Minibinder mutations against 5-formyltetrahydrofolate cyclo-ligase

The target was 5-formyltetrahydrofolate cyclo-ligase from Chlorobiaceae.

Target sequence: MEFAIESKPELRKRLLARRRAMTLERWLSDSEKIQAHAASLPKLREAARVHCYVSMEHDREARTLELLEKLALEGKAVYMPYIEQGIMKTSIYHSAQKFRISVSAPPTPEPLVLSGEERFEVVFVPLTGFDRRGGRIGFGKGWYDRFFSRLSGHGIHPVKIGLAFSFQEVPSVPCDPWDEPLDMVVTENEIINCQYNSK

Starting binder: SKEKEARYGLYELITKIFNGDLTEKILDELEDYINKNFKGKDKKNLMEVHDELKEIYELYISGEIEDPDDLFNKFR

Structure prediction before any mutation:
């Protein structure tokens, strides 16, 4: 079966299985490179308010904890998602933040400090797959699409940056009209500017 | 650090489960690992993770679910 004929669910399943097959050593090494490349971005260095997910490390999601801690220690205002009853809310990330982990949900901050902030300059986006035009495959729950739609309705347009392993790239992600594309993708090998790939 | 290494060993066990090795034997191994390597609030949280996985295992062997993966990452 070729990429061009795979459905989103088939593609998600295949890419997730491949991510889960990463060795601990490769996962740590590639995650370190991804975070270093992300930390080098001019858009991030200039940003005062950054939203970033906390990786599900037990499921080999690209690591973000060193990046989050670095940004907090540099004095940036750092925010993370908190999902409650089907709604994605925003919590403050503090240096040395503690979490409660679960196999069914993303890490929950402890303590939880809810914030009404929405004026993010950069948002890091988790994904299962991506293409060079900024198409992305998540877990299919639409959290980030609804999040970006809400921000856009308030006139807020952050730079959307995916953090990914290079093997998560596909030639083309099947797109729906309501999908919010990424502006950039950072892998262990390169920084991809998705607007420049659109000819 | 020793704490990071303990957490990484934990994640190796959980990753095996996510890759289809959800069995009573690996759940017992996970429990033993948690008891050996964590204390206090961390141990309590990780035992709750173990209990979640055991509940999913019991639903799987009873036939109430066909694929444990339907319950992993359900909210992500």
């Amino acid at each position: 079966m070729e990429f061009a004929i795979e459905s989103k669910p088939e593609l998600r399943k295949r890419l997730l299985a491949r991510r889960r097959a990463m060795t601990l050593e490769r996962w740590l090494s590639d995650s370190e490179k991804i975070q270093a490349h992300a930390a080098s971005l001019p858009k991030l260095r200039e940003a005062a308010r950054v939203h970033c997910y906390v990786s599900m490390e037990h499921d080999r999601e690209a690591r973000t904890l060193e990046l989050l801690e670095k940004l907090a220690l540099e004095g940036k205002a750092v925010y993370m998602p908190y999902i409650e009853q089907g709604i994605m809310k925003t919590s403050i990330y503090h240096s040395a933040q503690k979490f409660r982990i679960s196999v069914s949900a993303p890490p929950t901050p402890e303590p939880l400090v809810l914030s009404g902030e929405e004026r993010f300059e950069v948002v890091f986006v988790p994904l299962t797959g991506f293409d060079r035009r900024g198409g992305r495959i998540g877990f299919g729950k639409g959290w980030y699409d609804r999040f970006f739609s809400r921000l856009s309705g308030h006139g807020i347009h952050p730079v959307k940056i995916g953090l990914a392993f290079s093997f998560q790239e596909v030639p083309s992600v099947p797109c729906d009209p309501w999908d919010e594309p990424l502006d950039m993708v950072v892998t262990e090998n390169e920084i991809i500017n998705c607007q420049y790939n659109s000819k | 650090s020793k704490e990071k290494e303990a957490r990484y060993g934990l994640y190796e066990l959980i990753t095996k489960i996510f890759n289809g090795d959800l069995t009573e034997k690996i759940l017992d191994e996970l429990e033993d690992y948690i008891n050996k390597n964590f204390k206090g609030k961390d141990k309590k949280n990780l035992m709750e993770v173990h209990d979640e996985l055991k509940e999913i295992y019991e639903l799987y062997i009873s036939g109430e679910i066909e694929d444990p993966d339907d319950l992993f990452n359900k909210f992500r």

Every structure and every shift in binding here came from computation, and none was measured.

The first mutant, Ile14→Val, trimmed a side chain in the binder's first helix that rested against target His58. Computationally, it bound far less favorably than the starting design, which remained the running best. No reliable binding pose emerged, so I can only infer that valine was too short to cover the histidine.

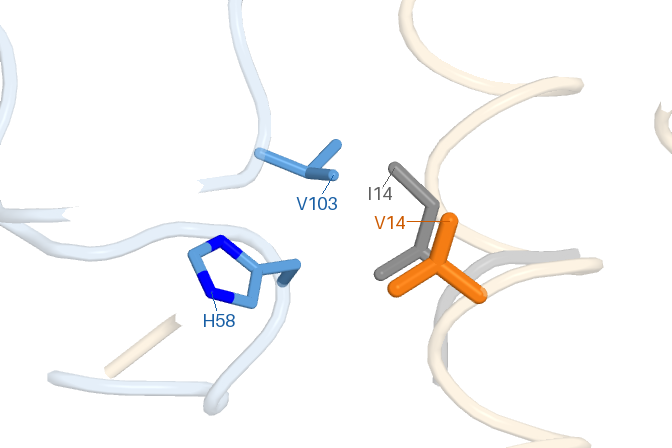
Ile14→Val near target His58 and Val103, with the old side chain gray, the new one orange and target residues blue. These views use one predicted model apiece and draw its polar contacts as dashes; the text counts only contacts that most of the models share.

Glu48→Gly and Glu52→Val came together in helix 3. Glu48 had formed a salt bridge with target Arg100, while Glu52 hydrogen-bonded to target Ser102 and the Val103 backbone. Predicted affinity was sharply reduced, and the binder's placement became uncertain. Lost polar contacts or a helix loosened by glycine could have been responsible.

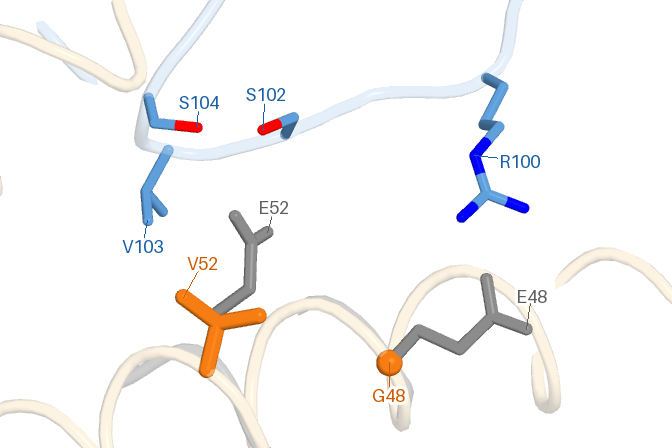
Glu48→Gly and Glu52→Val laid onto the earlier pose, with target Arg100, Ser102, Val103 and Ser104.

Glu48→Asp shortened that same partner of target Arg100 but kept its charge. The computed outcome was a loss of binding, with no dependable pose. The salt bridge probably needed glutamate's reach.

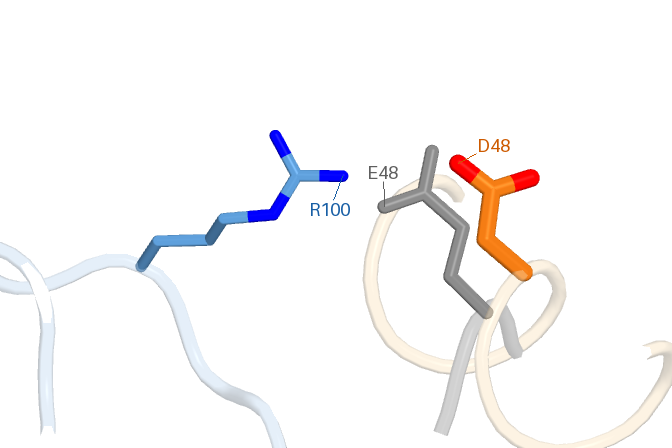
Glu48→Asp beside target Arg100.

Tyr11→Phe removed the hydroxyl from a helix 1 ring that lay against target Glu57 and His58. My read on the prediction was a large loss in affinity. The complex could not be modelled convincingly, which suggested that tyrosine's polar tip mattered beside this polar loop.

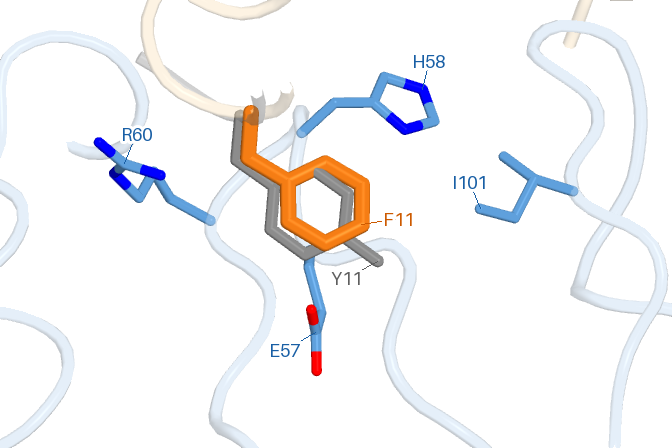
Tyr11→Phe with target Glu57, His58 and Arg60.

Tyr8→Ile and Tyr11→Leu replaced that ring and its helix 1 neighbor, Tyr8, which had leaned on target Leu24 and Leu28. The pair seemed to diminish predicted affinity greatly and left no clear pose. Smaller aliphatic groups may have covered the surface poorly, though neither mutation could be blamed alone.

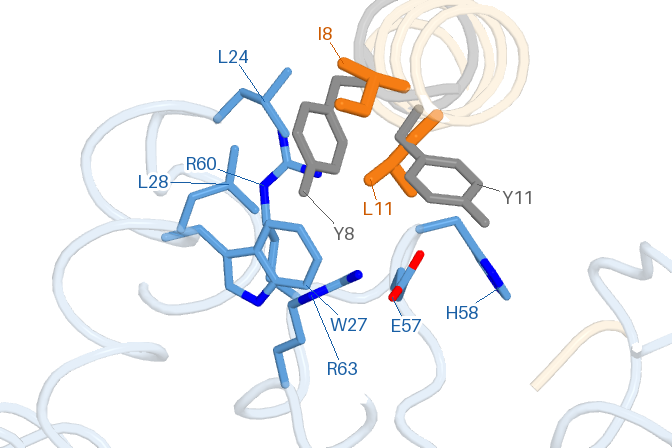
Tyr8→Ile and Tyr11→Leu with target Leu24, Leu28, Glu57 and His58.

Tyr11→His put a smaller, polar ring where tyrosine had met target Glu57 and His58. In the calculations, this mutant bound much worse than the running best and had no trustworthy pose. Apparently a polar ring was not enough without tyrosine's length and shape.

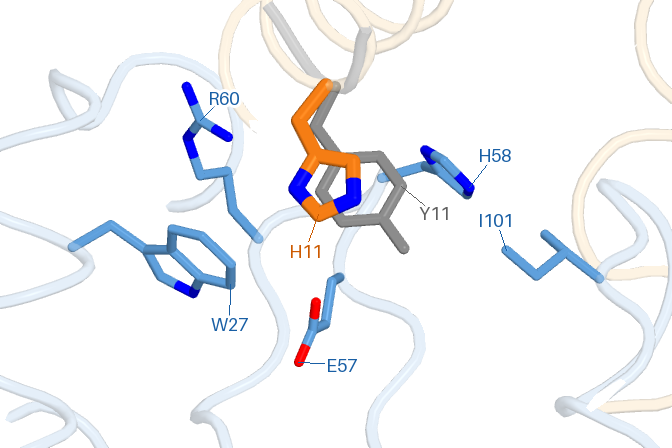
Tyr11→His with target Trp27, Glu57 and His58.

Leu46→Asn changed a helix 3 residue that sat against target Ile101. Predicted affinity improved, and this became the running best. Asn46 only grazed Ile101, binder Asn45 lost its contacts with target Arg100 and Ile101, and binder Glu52 settled against target Ser102. Those shifts did not obviously explain the gain.

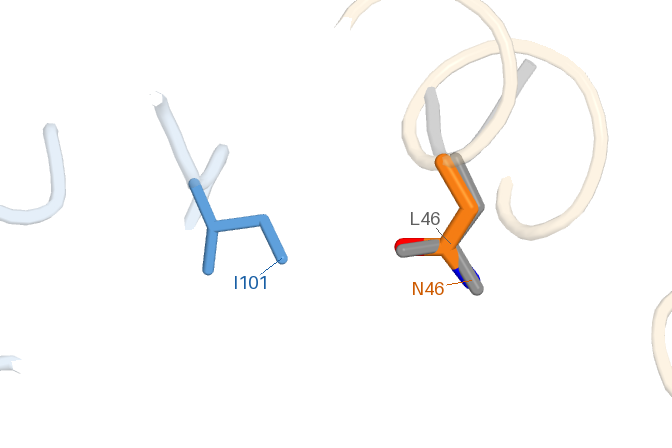
Leu46→Asn beside target Ile101.

Next came Tyr11→Arg with Val49→Tyr. In the running best, Tyr11 touched target Trp27, Glu57 and His58 and hydrogen-bonded to Glu57, while Val49 in helix 3 met target Ile101. The result was a heavy loss of computed binding, with no settled pose. Arginine may have been repelled by target Arg60, or the new tyrosine may have crowded Ile101.

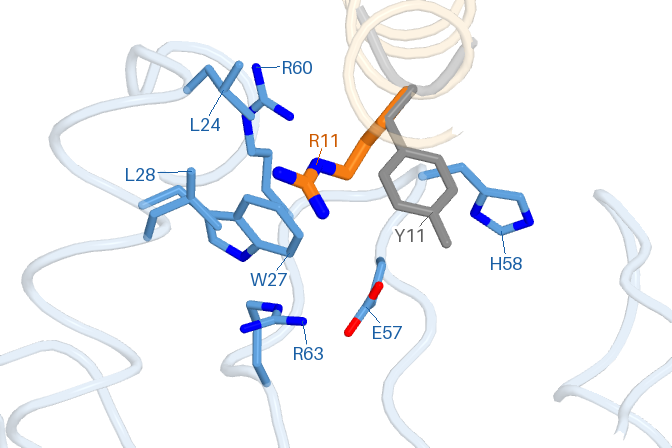
Tyr11→Arg laid onto the earlier pose, with target Trp27, Glu57, His58 and Arg60.

Ile14→Trp enlarged the helix 1 residue covering target His58. I read the prediction as a loss in affinity. Trp14 kept that contact and reached target Ile101, but binder Tyr11 came off His58 and binder Thr15 lost its hydrogen bond to the His58 backbone. Taken with the valine result, this suggested a space sized for isoleucine.

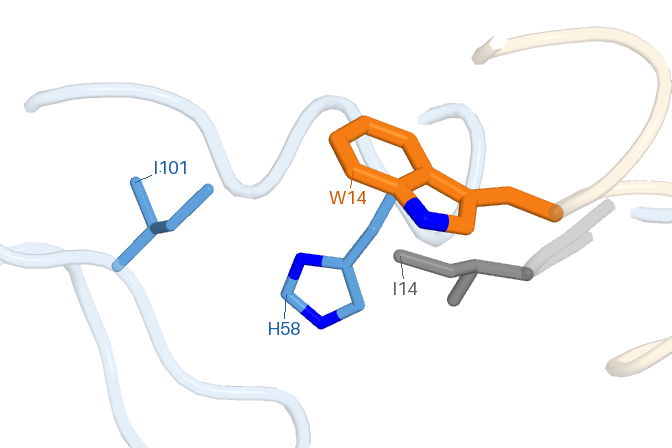
Ile14→Trp with target His58 and Ile101.

Tyr11→Asp swapped the ring contacting target Trp27, Glu57 and His58 for a short acid. It appeared to weaken modelled binding. Asp11 touched target Leu24 and paired with target Arg60, while binder Glu12 lost its own bridge to that arginine. The new charge pair may have partly offset the missing ring, since the penalty was milder than for the other mutants at this position.

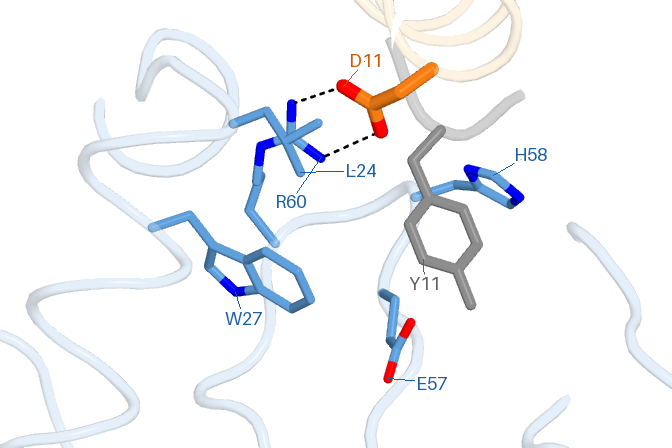
Tyr11→Asp with target Leu24, Glu57, His58 and Arg60.

Glu12→Asp shortened the helix 1 acid that touched target Leu24 and bridged to target Arg60. Computationally, it bound comparably to the running best and was not kept. Asp12 held the salt bridge but let go of Leu24, so charge was likely the more important feature.

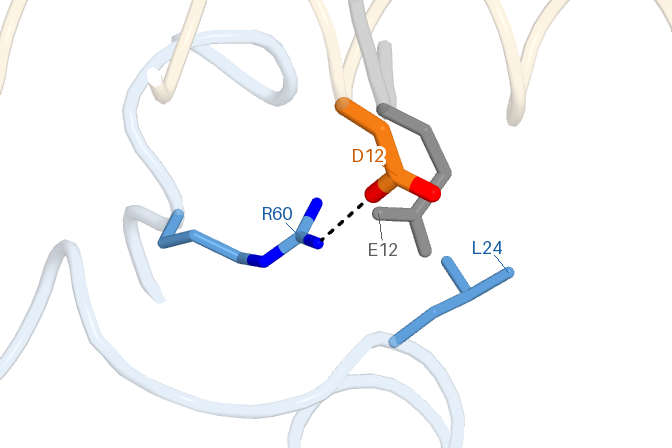
Glu12→Asp with target Leu24 and Arg60.

Val49→Glu placed a charge where valine had pressed against target Ile101. Expected affinity fell steeply, and the binder could not be placed reliably. Burying a carboxylate against a hydrophobic side chain was the likely cost.

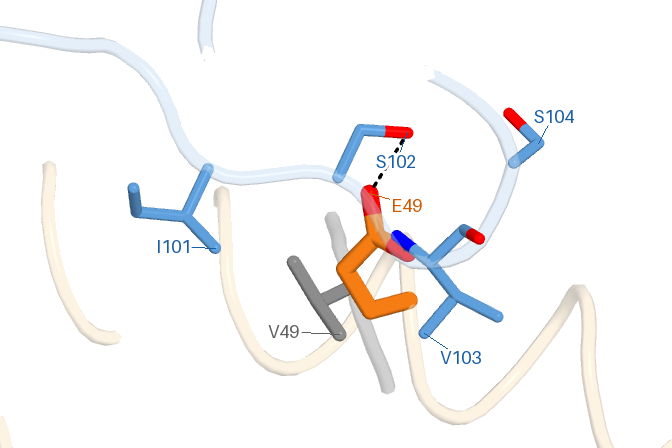
Val49→Glu beside the target loop from Ile101 to Ser104.

Glu52→Lys reversed the charge of a helix 3 residue then hydrogen-bonded to target Ser102, Ser104 and the Val103 backbone. The predicted outcome was a large loss of binding, without a credible pose. Lysine's side chain cannot accept hydrogen bonds as glutamate's does, which this loop probably required.

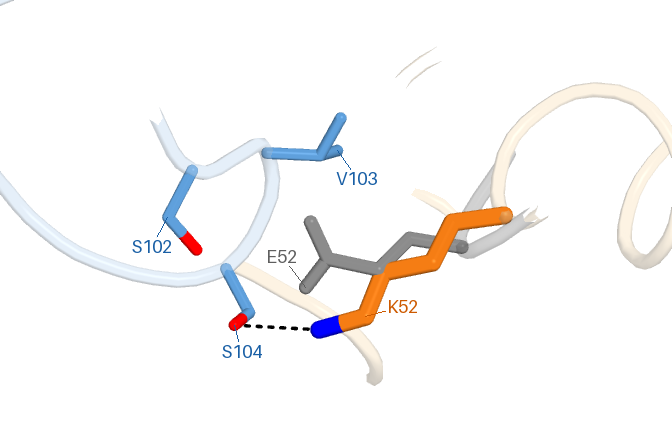
Glu52→Lys with target Ser102, Val103 and Ser104.

Phe75→Trp enlarged a residue in the binder's tail that lay on target Ser104 and Ala105 and hydrogen-bonded through its backbone to target Ser104 and Trp143. My read on the calculation was no real difference, and Phe75 stayed. Trp75 kept those contacts except the Ser104 hydrogen bond, so the extra bulk apparently bought nothing.

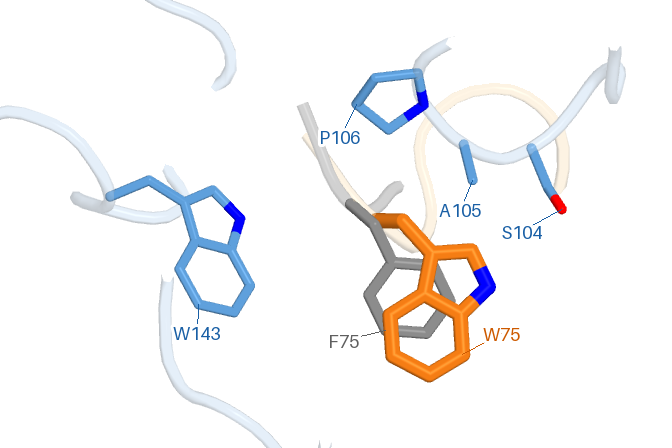
Phe75→Trp with target Ser104, Ala105 and Trp143.

Phe18→Lys replaced a helix 1 ring nestled among target Arg20, His58, Asp59 and Val103. It seemed to enhance predicted affinity and joined Asn46 in the running best. Lys18 still lay against Arg20 and Asp59, hydrogen-bonded to His58 and the Val103 backbone, and bonded to Arg20 through its own backbone. This largely polar site probably preferred a hydrogen-bond donor. Binder Tyr11 meanwhile lost its hydrogen bond to target Glu57, so that bond alone was unlikely to explain tyrosine's value.

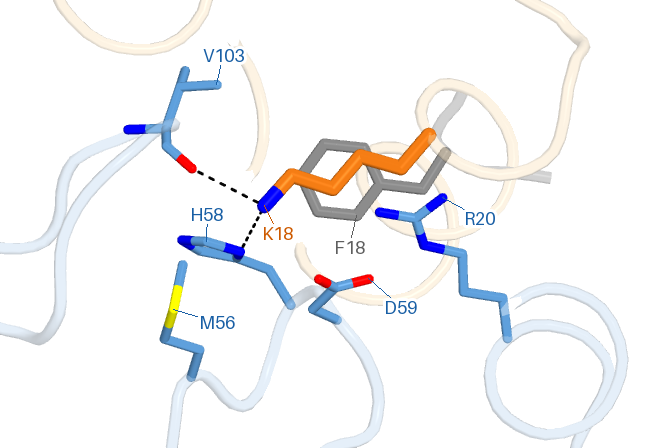
Phe18→Lys with target Arg20, His58, Asp59 and Val103.

Asn19→Ile was paired with Lys74→Tyr. Asn19, in helix 1, had touched target Ala17 and Arg20 and hydrogen-bonded to the Ala17 backbone, while Lys74 in the tail only brushed target Ser104, Lys141 and Trp143. Computed affinity was greatly reduced. Ile19 kept only Arg20, and Tyr74 rested on Lys141. Binder Lys18 gained a salt bridge to target Asp59 but lost its hydrogen bonds to target Arg20 and Val103 and sat near the arginine's positive charge. That disturbance may have hurt, and either mutation could have caused it.

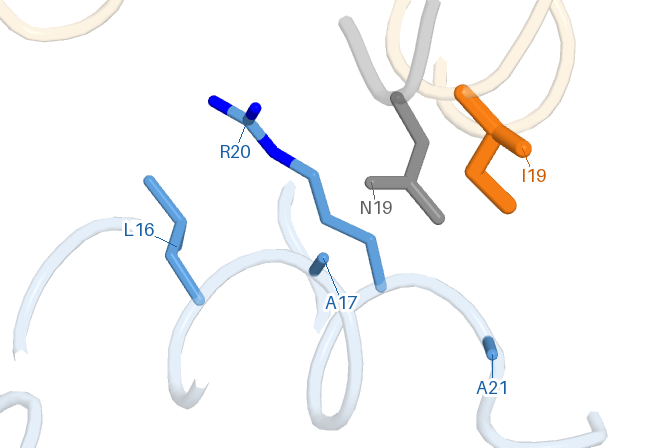
Asn19→Ile with target Ala17 and Arg20.

Another mutant combined Lys74→Tyr, at that lightly engaged tail position, with Glu12→Arg, which replaced the acid bridging to target Arg60. In the model, it bound far less well than the running best. Arg12 hardly reached Arg60, and Tyr74 made only glancing contact. Replacing a salt bridge with like charges was a plausible cause, but Tyr74, never tested alone, remained a suspect too.

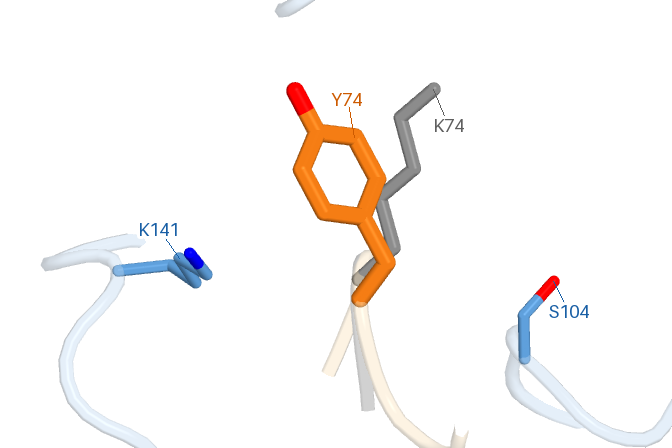
Lys74→Tyr with target Ser104 and Lys141.

Asn19→Ala came with Ile26→Gly. Asn19 had contacted target Ala17 and Arg20, whereas Ile26 in helix 2 had no lasting contact with the target. The outcome was a predicted gain in binding, and both were carried forward. Ala19 touched only Arg20, Gly26 stayed out of the interface, and binder Lys18 added a salt bridge to target Asp59 while keeping its hydrogen bonds. A smaller neighbor may have let the lysine settle, but the credit could not be divided between the mutations.

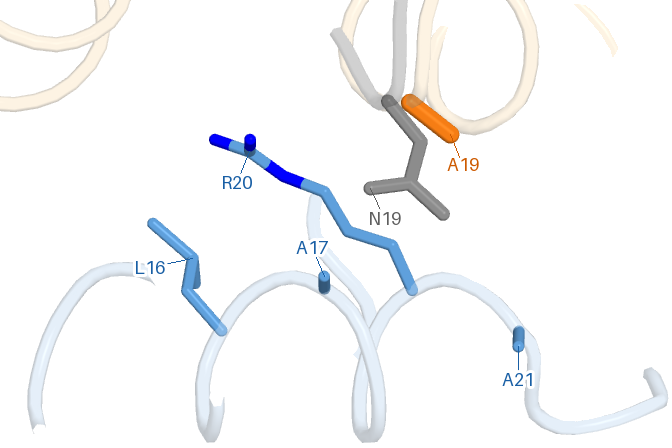
Asn19→Ala with target Ala17 and Arg20.

That mutant was the best overall, carrying Phe18→Lys, Asn19→Ala, Ile26→Gly and Leu46→Asn. It was predicted to bind far better than the start, with a confidently modelled interface.

Final binder: SKEKEARYGLYELITKIKAGDLTEKGLDELEDYINKNFKGKDKKNNMEVHDELKEIYELYISGEIEDPDDLFNKFR

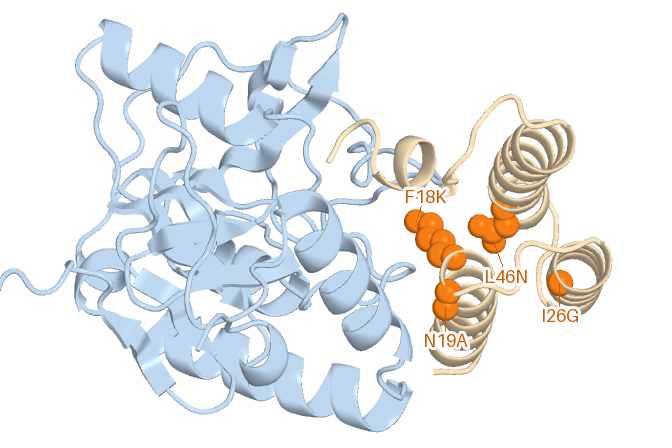
The final complex, with the target pale blue, the binder pale orange and side chains that differ from the start as orange spheres.

Taken together, the predictions favored a first helix fitted to the target's Glu57 to Arg60 loop: tyrosine at binder position 11, isoleucine at 14, either acid at 12 for Arg60, and lysine at 18 for His58 and Asp59. Binder Tyr8 covered target Leu24 and Leu28, though it was never changed alone. In helix 3, they favored glutamate at 48 to reach target Arg100, a small hydrophobic residue at 49 against target Ile101, glutamate at 52 for the target's Ser102 to Ser104 stretch, and asparagine over leucine at 46. The tail accepted phenylalanine or tryptophan at 75, and alanine at 19 with glycine at 26 was favored as a pair. The predictions argued against replacing Tyr11, resizing Ile14, shortening Glu48, putting an acid at 49 or reversing the charge at 52, and, less certainly, against arginine at 12, isoleucine at 19 and tyrosine at 74.